Design review of a minibinder against a bacterial short subunit dehydrogenase

The target was a bacterial short subunit dehydrogenase, possibly a single domain of it, with the sequence: MPTIAIVGAGPRLGLSIAKVFGRNGFSVALVARTQDKLDRLAVELGESGIDAAGFAADIMDRPPLIAAFTGIKERFGTIDVLEFSPAPHNPVPGITMTGPPPPPPSAPGC

The starting design was a 73-residue minibinder: PSDIETIEKMTETLIRLIRKAKSKKELQKELEKEFRRKFPNVPFSVDYYDGILILEIRFESEGIIHKIYIFEV

This is the structural model for those sequences.
């Protein structure tokens, strides 16, 4: 089962992407700061029969984000697609200029 | 069509091409062709970097950039 991870899961466009991937056989991992919001989104996706789970992390801090990716791999086995919904129109500094966010960690477990 | 309808259609197209493609390079080529043909008014870019395919889609009405990283084909 392939897996999409959606970082910044709150905007309606991001949820729409989640739903399309989910109904096409993808497991859905949601990453955002607030567990309560993640739980509500996961319930909504689950009502559509989608295997979804939330992973709370401050996406501006690399260590919590790396831990979230580790948890996603533990829950779903892999991360095949990563969607990042950064700030409006202007590129998010660092991410846009330095390429993709760090790949899911393979070395540091902690 | 609304931005929601547009992103949904672009995402459906993306998934279909992911399943068809034999490589990320093939996926890059097909994405460029299909997105330019089907969604000519939606700014996007597809880049292949260090084994990762990176798709950016820009929505004029919300000023939002979606960045999608594809690790597996």
């Amino acid at each position: 089962m392939p897996t999409i991870a959606i970082v910044g899961a709150g905007p309606r466009l991001g949820l729409s992407i989640a739903k399309v991937f989910g109904r096409n056989g993808f497991s859905v991992a949601l990453v955002a700061r607030t567990q309560d919001k993640l739980d509500r989104l996961a319930v909504e996706l689950g009502e559509s029969g989608i295997d979804a789970a939330g992973f709370a992390a401050d996406i501006m801090d690399r260590p919590p984000l790396i831990a979230a990716f580790t948890g996603i791999k533990e829950r779903f086995g892999t991360i095949d697609v990563l969607e990042f919904s950064p700030a409006p129109h202007n590129p998010v500094p660092g991410i846009t200029m330095t390429g993709p966010p760090p790949p899911p960690p393979s070395a540091p477990g902690c | 069509p609304s931005d929601i309808e547009t992103i949904e259609k672009m995402t459906e197209t993306l998934i279909r091409l992911i399943r068809k493609a034999k490589s990320k390079k093939e996926l890059q080529k097909e994405l460029e062709k299909e997105f330019r043909r089907k969604f000519p008014n939606v700014p996007f870019s597809v880049d292949y970097y260090d084994g990762i395919l990176i798709l950016e889609i820009r929505f004029e009405s919300e000023g939002i950039i979606h960045k999608i990283y594809i690790f597996e084909v």

Every structure and effect on binding described here came from computational prediction rather than a laboratory test.

The first variant carried p.Lys67Pro in the binder's third strand, and its predicted affinity was about level with that of the starting design, which remained the parent sequence. Lys67 had made a backbone hydrogen bond with target Phe84. Proline kept that bond, presumably through its carbonyl since it has no amide hydrogen, and also rested against Phe84. Binder His66 meanwhile lost contact with target Ile17.

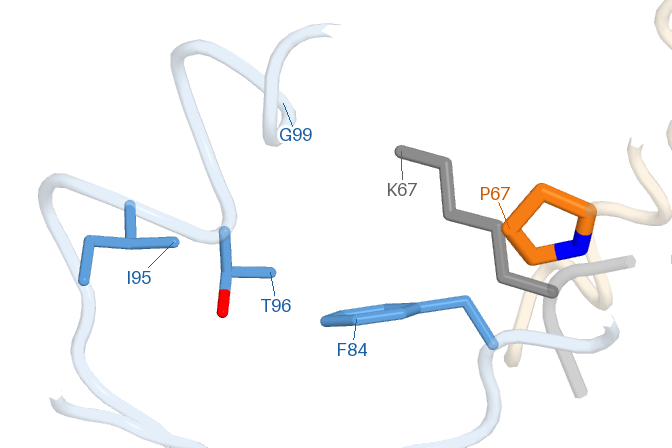
The p.Lys67Pro site, with the old side chain in gray, the new one in orange, and target Phe84, Ile95, Thr96 and Gly99 in blue. The close-ups each come from a single predicted structure, whose polar contacts are dashed; the description keeps to bonds found in a majority of the models.

Given p.Asp3Tyr, p.Ile68Val, p.Tyr69Lys and p.Phe71Ala together, predicted binding dropped, and the parent sequence was kept. Binder position 3 still only grazed target Leu13, and position 68 still met target Glu83. Lys69 and Ala71 preserved their backbone hydrogen bonds, but the lysine exchanged target Phe84 and Pro101 for Pro100, and the alanine gave up packing against target Asp80 and Leu82. Removing two aromatic rings may have left the strand paired but poorly supported.

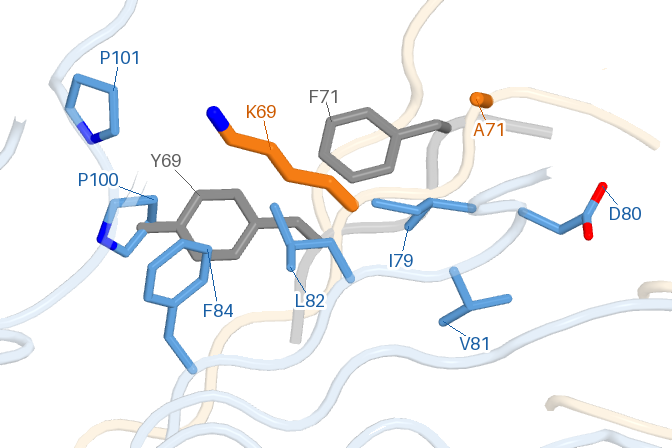
The p.Tyr69Lys and p.Phe71Ala substitutions beside target Asp80, Leu82, Phe84, Pro100 and Pro101.

For p.Ile68Phe alone, modelled affinity improved, and this variant became the parent sequence. Isoleucine at this third-strand position had touched only target Glu83, whereas phenylalanine also reached target Ile17 and Phe21. The longer, flat side chain appeared to bridge the target's strand and the hydrophobic face of its helix.

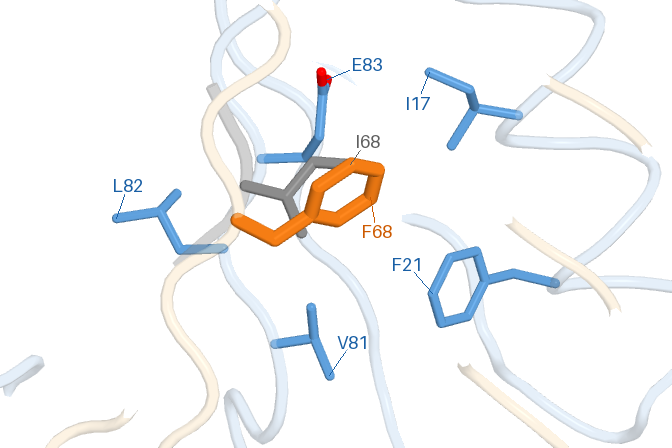
The p.Ile68Phe substitution among target Ile17, Phe21 and Glu83.

After p.Glu8Phe, p.Ile54Leu, p.Gly63Pro and p.Glu72Asp, the binder showed a large loss in predicted affinity, and the variant was discarded. In the binder's first helix, Phe8 met the same target residues as glutamate had, Ser16 and Val20. Binder Pro63 settled against target Pro88, while binder Leu54 and Asp72 had no lasting contact. Packing around target Leu13 was rearranged, and the salt bridge from binder Glu12 to target Arg23 disappeared. That loss, or strain from replacing a flexible glycine with proline, may have contributed.

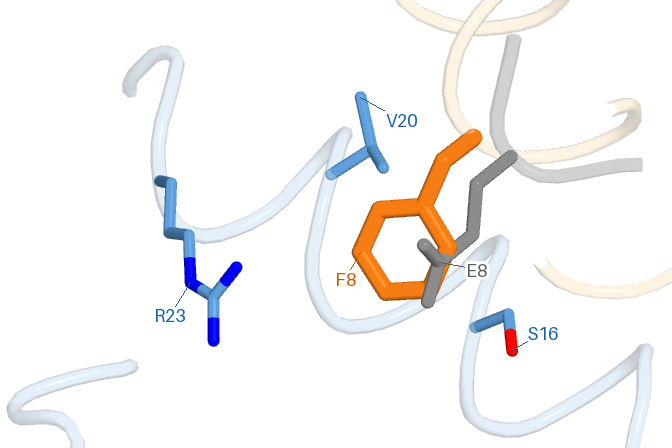
The p.Glu8Phe substitution with target Ser16, Val20 and Arg23.

With p.Glu8Asn, p.Tyr49Arg, p.Glu62Arg and p.Tyr69Arg, computed binding fell below that of the parent sequence. Binder positions 49 and 62 made no stable contact before or after. The shorter Asn8 kept target Val20 but lost Ser16, and binder Arg69 held target Leu82 but lost Phe84. As with lysine earlier, a flexible, charged side chain seemed a poor replacement for the ring at position 69, although neither was tested alone.

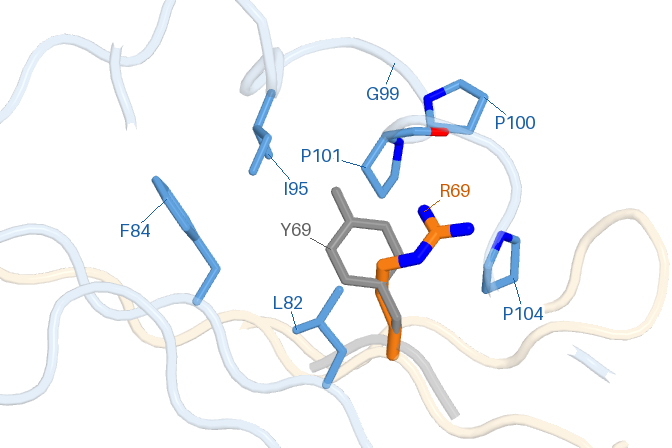
The p.Tyr69Arg substitution near target Leu82, Phe84 and Pro101.

For p.Ile64Val, predicted affinity was roughly retained, and the parent sequence stayed as it was. The smaller third-strand residue withdrew from target Leu13 and only brushed Pro86 and Pro88. Binder Glu62 came into contact with Leu13, which may have compensated.

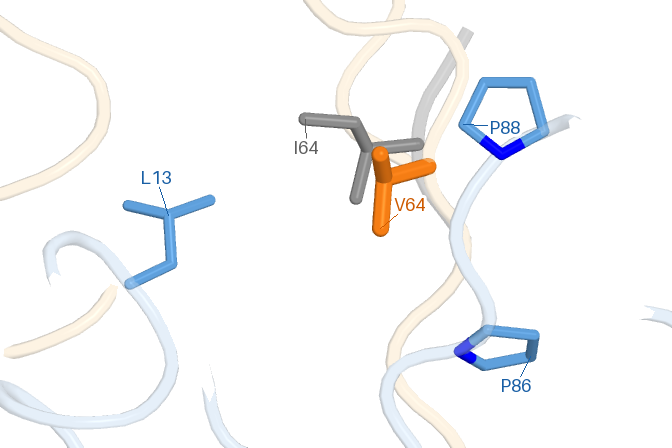
The p.Ile64Val substitution with target Leu13, Pro86 and Pro88.

After p.Ile18Arg, p.Ile64Val, p.His66Leu and p.Glu72Ser, the binder showed a gain in predicted affinity, and all four substitutions entered the parent sequence. In the binder's first helix, Arg18 lay against target Phe26, where isoleucine had only skimmed target Val81. Binder Leu66 surrendered histidine's hydrogen bonds to target Glu83 and Ser85 but stayed against Leu13 and Ile17, hydrophobic partners that plausibly suited it better. Binder Ser72 formed a hydrogen bond with target Asp80, and a negative charge next to that acid was removed. Binder Val64 again loosened from target Leu13, which binder Ile7 now reached. Because the valine had made little difference alone, the gain probably involved the other substitutions, in unknown shares.

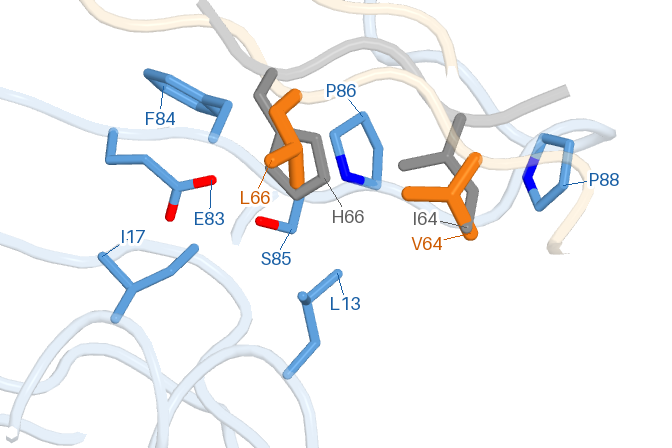
The p.His66Leu and p.Ile64Val substitutions with target Leu13, Ile17, Glu83, Ser85 and Pro88.

Given p.Ile52Thr, p.Glu62Lys, p.Lys67Pro and p.Phe71Leu, modelled binding declined from that of the new parent sequence, and the binder shifted on the target. Reversing the charge at binder position 62 broke a salt bridge with target Arg12, and this time Pro67 lost the backbone bond to target Phe84. Binder Phe71 had covered target Ile79 through Leu82; leucine touched Pro101 instead and moved its backbone bond from Asp80 to Leu82. Binder position 52 stayed outside the interface. Disturbed strand pairing was a likely part of the cost.

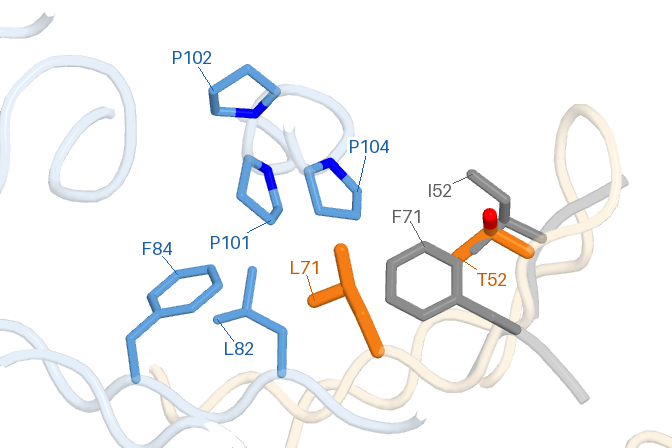
The p.Phe71Leu and p.Ile52Thr substitutions, with the old binder laid onto the new pose and target Leu82, Phe84 and Pro101 drawn.

For p.Ile15Phe, p.Arg18Val, p.Lys24Leu and p.Asp50Asn, expected affinity was greatly diminished. Binder Ile15 had sat against target Val20, Phe21 and Asn24, but phenylalanine left the first two and lay by Asn24 and Phe26. Binder Val18 no longer reached target Phe26, and binder Ile7 lost target Ile17. Since binder positions 24 and 50 had no regular partner on the target, poorer seating of the first helix seemed the likeliest explanation.

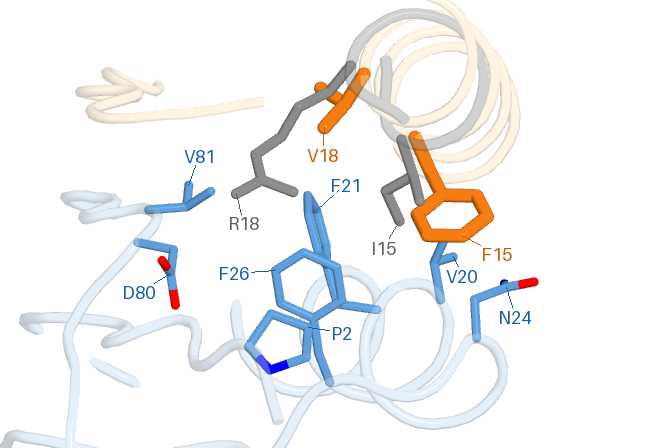
The p.Ile15Phe and p.Arg18Val substitutions with target Val20, Phe21, Asn24 and Phe26.

With p.Ile4Met, p.Arg18Gln, p.Ile52Gly and p.Ser72Gly, predicted binding weakened. Binder Met4 added target Arg12 to its contact with Leu13, but the salt bridge between that arginine and binder Glu62 was lost. Binder Gln18 scarcely reached target Phe26, Gly72 bonded to target Asp80 through the backbone, and binder Phe71 lost target Val81. Glycine at position 52, away from the interface, may also have destabilized the binder's second strand.

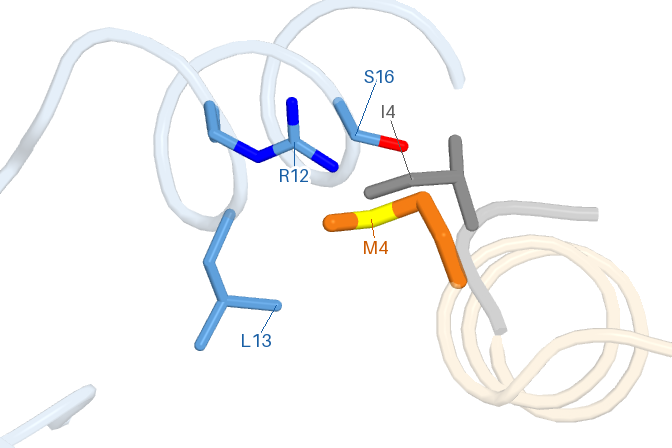
The p.Ile4Met substitution beside target Arg12, Leu13 and Ser16.

For p.Phe68Trp alone, computed affinity diminished relative to the parent sequence. Tryptophan kept target Ile17, Phe21 and Glu83 and added Val81. Binder Val64 also gained contact with target Pro86, and binder Ile65 a backbone bond with target Ala87. These added contacts did not explain the decline, though the larger ring may have fitted the site less comfortably.

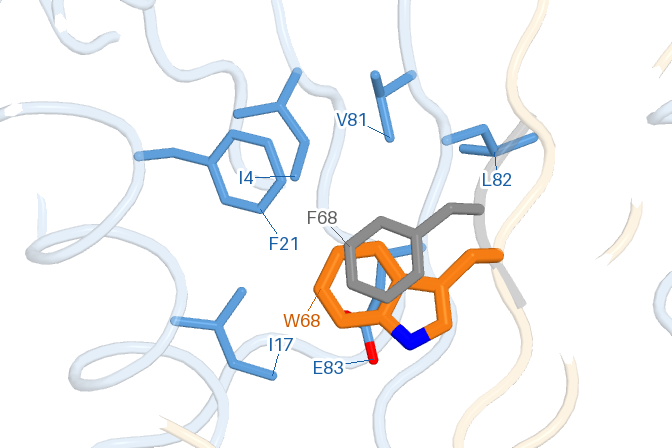
The p.Phe68Trp substitution among target Ile17, Phe21, Val81 and Glu83.

After p.Lys38Leu, p.Lys67Pro, p.Ile70Val and p.Phe71Pro, the binder showed a loss in modelled affinity. Position 38, in its second helix, remained clear of the target, and Pro67 kept the bond to target Phe84. Binder Val70, however, lost target Val81, and Pro71 retained only a contact with target Asp80, without the backbone hydrogen bond, as expected of a residue that cannot donate one. The bond from binder Ser72 went too, along with some packing by binder Arg18 and Leu66. The end of the strand had probably come loose.

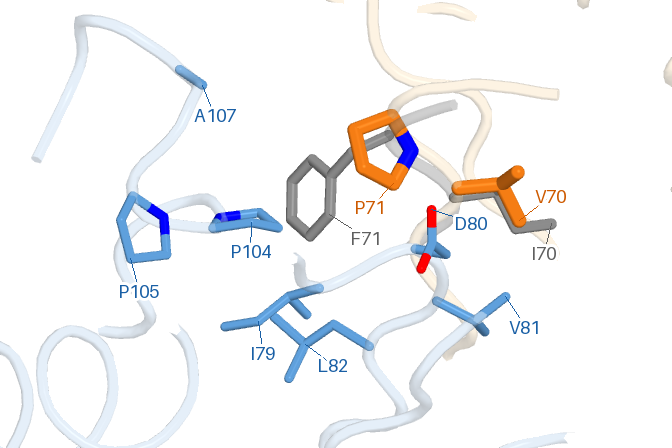
The p.Phe71Pro and p.Ile70Val substitutions with target Ile79, Asp80, Val81 and Leu82.

Given p.Ile4Tyr, p.Leu14Trp, p.Ile15Leu and p.Phe71Leu, predicted binding dropped. The bulkier Tyr4 added target Arg12, and Trp14 pressed against target Phe21 and Val81. Binder Leu15 traded target Val20 for Phe26, while Leu71 lost target Val81 and Leu82. The binder changed position, gaining a salt bridge from its Glu8 to target Arg23 but losing the one to target Arg12 and the contact between its Arg18 and target Phe26. Extra bulk on the helix may have displaced a better arrangement.

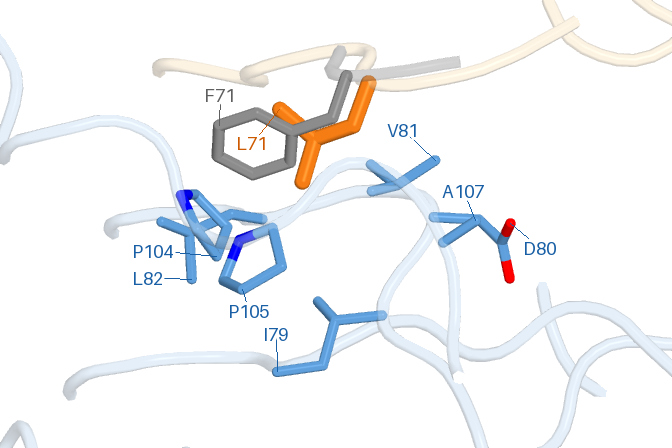
The p.Phe71Leu substitution beside target Ile79, Asp80, Val81 and Leu82.

For p.Ile7Met, p.Arg18Lys, p.Lys24Glu and p.Glu62Lys, expected affinity was reduced. Binder Met7 added target Ser16 to Leu13 and Ile17, Lys18 met target Val81 in place of Phe26, and binder position 24 remained out of contact. Lys62 again removed the salt bridge to target Arg12, and binder Phe71 lost its packing against target Asp80. Placing a positive charge near that arginine was a plausible liability, though never isolated.

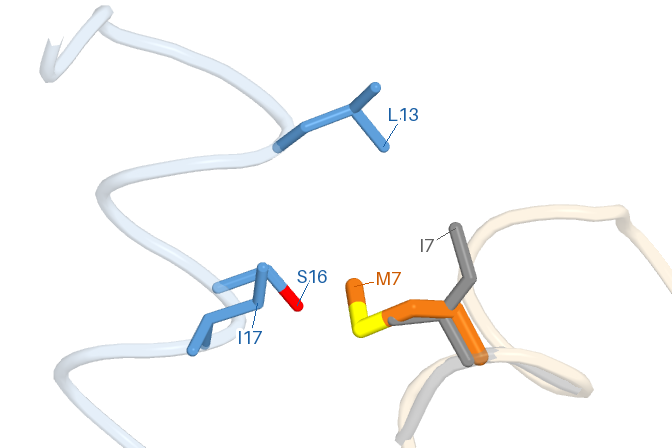
The p.Ile7Met substitution with target Leu13, Ser16 and Ile17.

After p.Glu8Ile, p.Asp50Glu, p.Gly63Ile and p.Phe71Asp, the binder showed a steep loss in predicted affinity. Ile8 added target Ser16, while binder Glu50 and Ile63 made no persistent contact. Binder Asp71 kept the backbone bond to target Asp80 but lost all of the ring's packing and brought two acids together, probably a costly combination. Binder Glu12 also slipped off target Val20, and the salt bridge to target Arg12 broke.

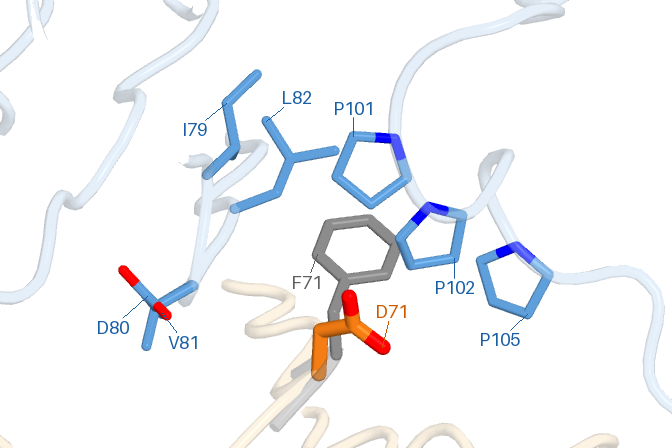
The p.Phe71Asp substitution near target Ile79, Asp80, Val81 and Leu82.

With p.Glu12Tyr, p.Leu14Arg, p.Leu66Met and p.Ile70Gln, computed binding fell sharply. The variant could not be placed reliably on the target, so its new contacts were unknown. In the parent sequence, Glu12 had touched target Val20 and paired with Arg23, Leu14 had grazed target Phe21, Leu66 had met target Leu13 and Ile17, and Ile70 had leaned on target Val81. Removing a salt bridge while making two hydrophobic positions polar may have disrupted the interface or the binder's own fold.

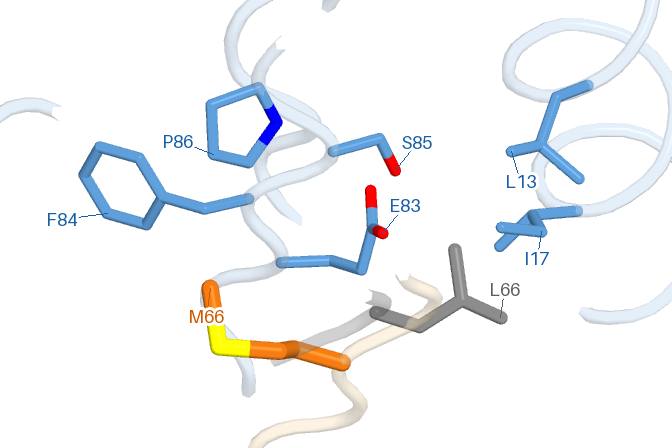
The p.Leu66Met substitution, with the variant laid onto the earlier design's pose and target Leu13, Ile17 and Glu83 drawn.

The best design overall carried p.Ile18Arg, p.Ile64Val, p.His66Leu, p.Ile68Phe and p.Glu72Ser. It was predicted to bind better than the starting design, with a confidently modelled interface, and its sequence was: PSDIETIEKMTETLIRLRRKAKSKKELQKELEKEFRRKFPNVPFSVDYYDGILILEIRFESEGVILKFYIFSV

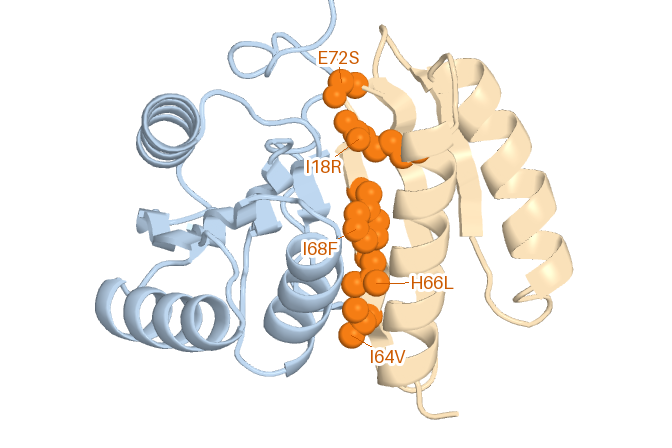
The whole final complex, with the target in pale blue, the binder in pale orange, and side chains that differ from the start as orange spheres.

The predictions favored a binder that paired its third strand with the target's strand and laid its first helix against the target's helix. Binder positions 67, 69 and 71 supplied backbone hydrogen bonds to target Phe84, Leu82 and Asp80. The clearest side-chain preference was phenylalanine at binder position 68, reaching target Ile17 and Phe21, which outperformed both isoleucine and tryptophan in single substitutions. The remaining preferences rested on combined substitutions and were less certain. Along the binder's strand and the following loop, they were leucine at 66, aromatic rings at 69 and 71, isoleucine at 70, and a small, neutral hydrogen-bonding residue at 72.

On the binder's helix, the favored design used moderately sized Ile4, Ile7, Thr11 and Ile15 to cover target Leu13, Ile17, Val20 and Phe21, with its long Arg18 reaching target Phe26. Acids at binder positions 12 and 62 matched target Arg23 and Arg12. The predictions disfavored variants that put lysine at binder position 62, a positive charge at 69 or any tested replacement for the ring at 71, as well as those that replaced Gly63 or added bulky aromatics to the first helix.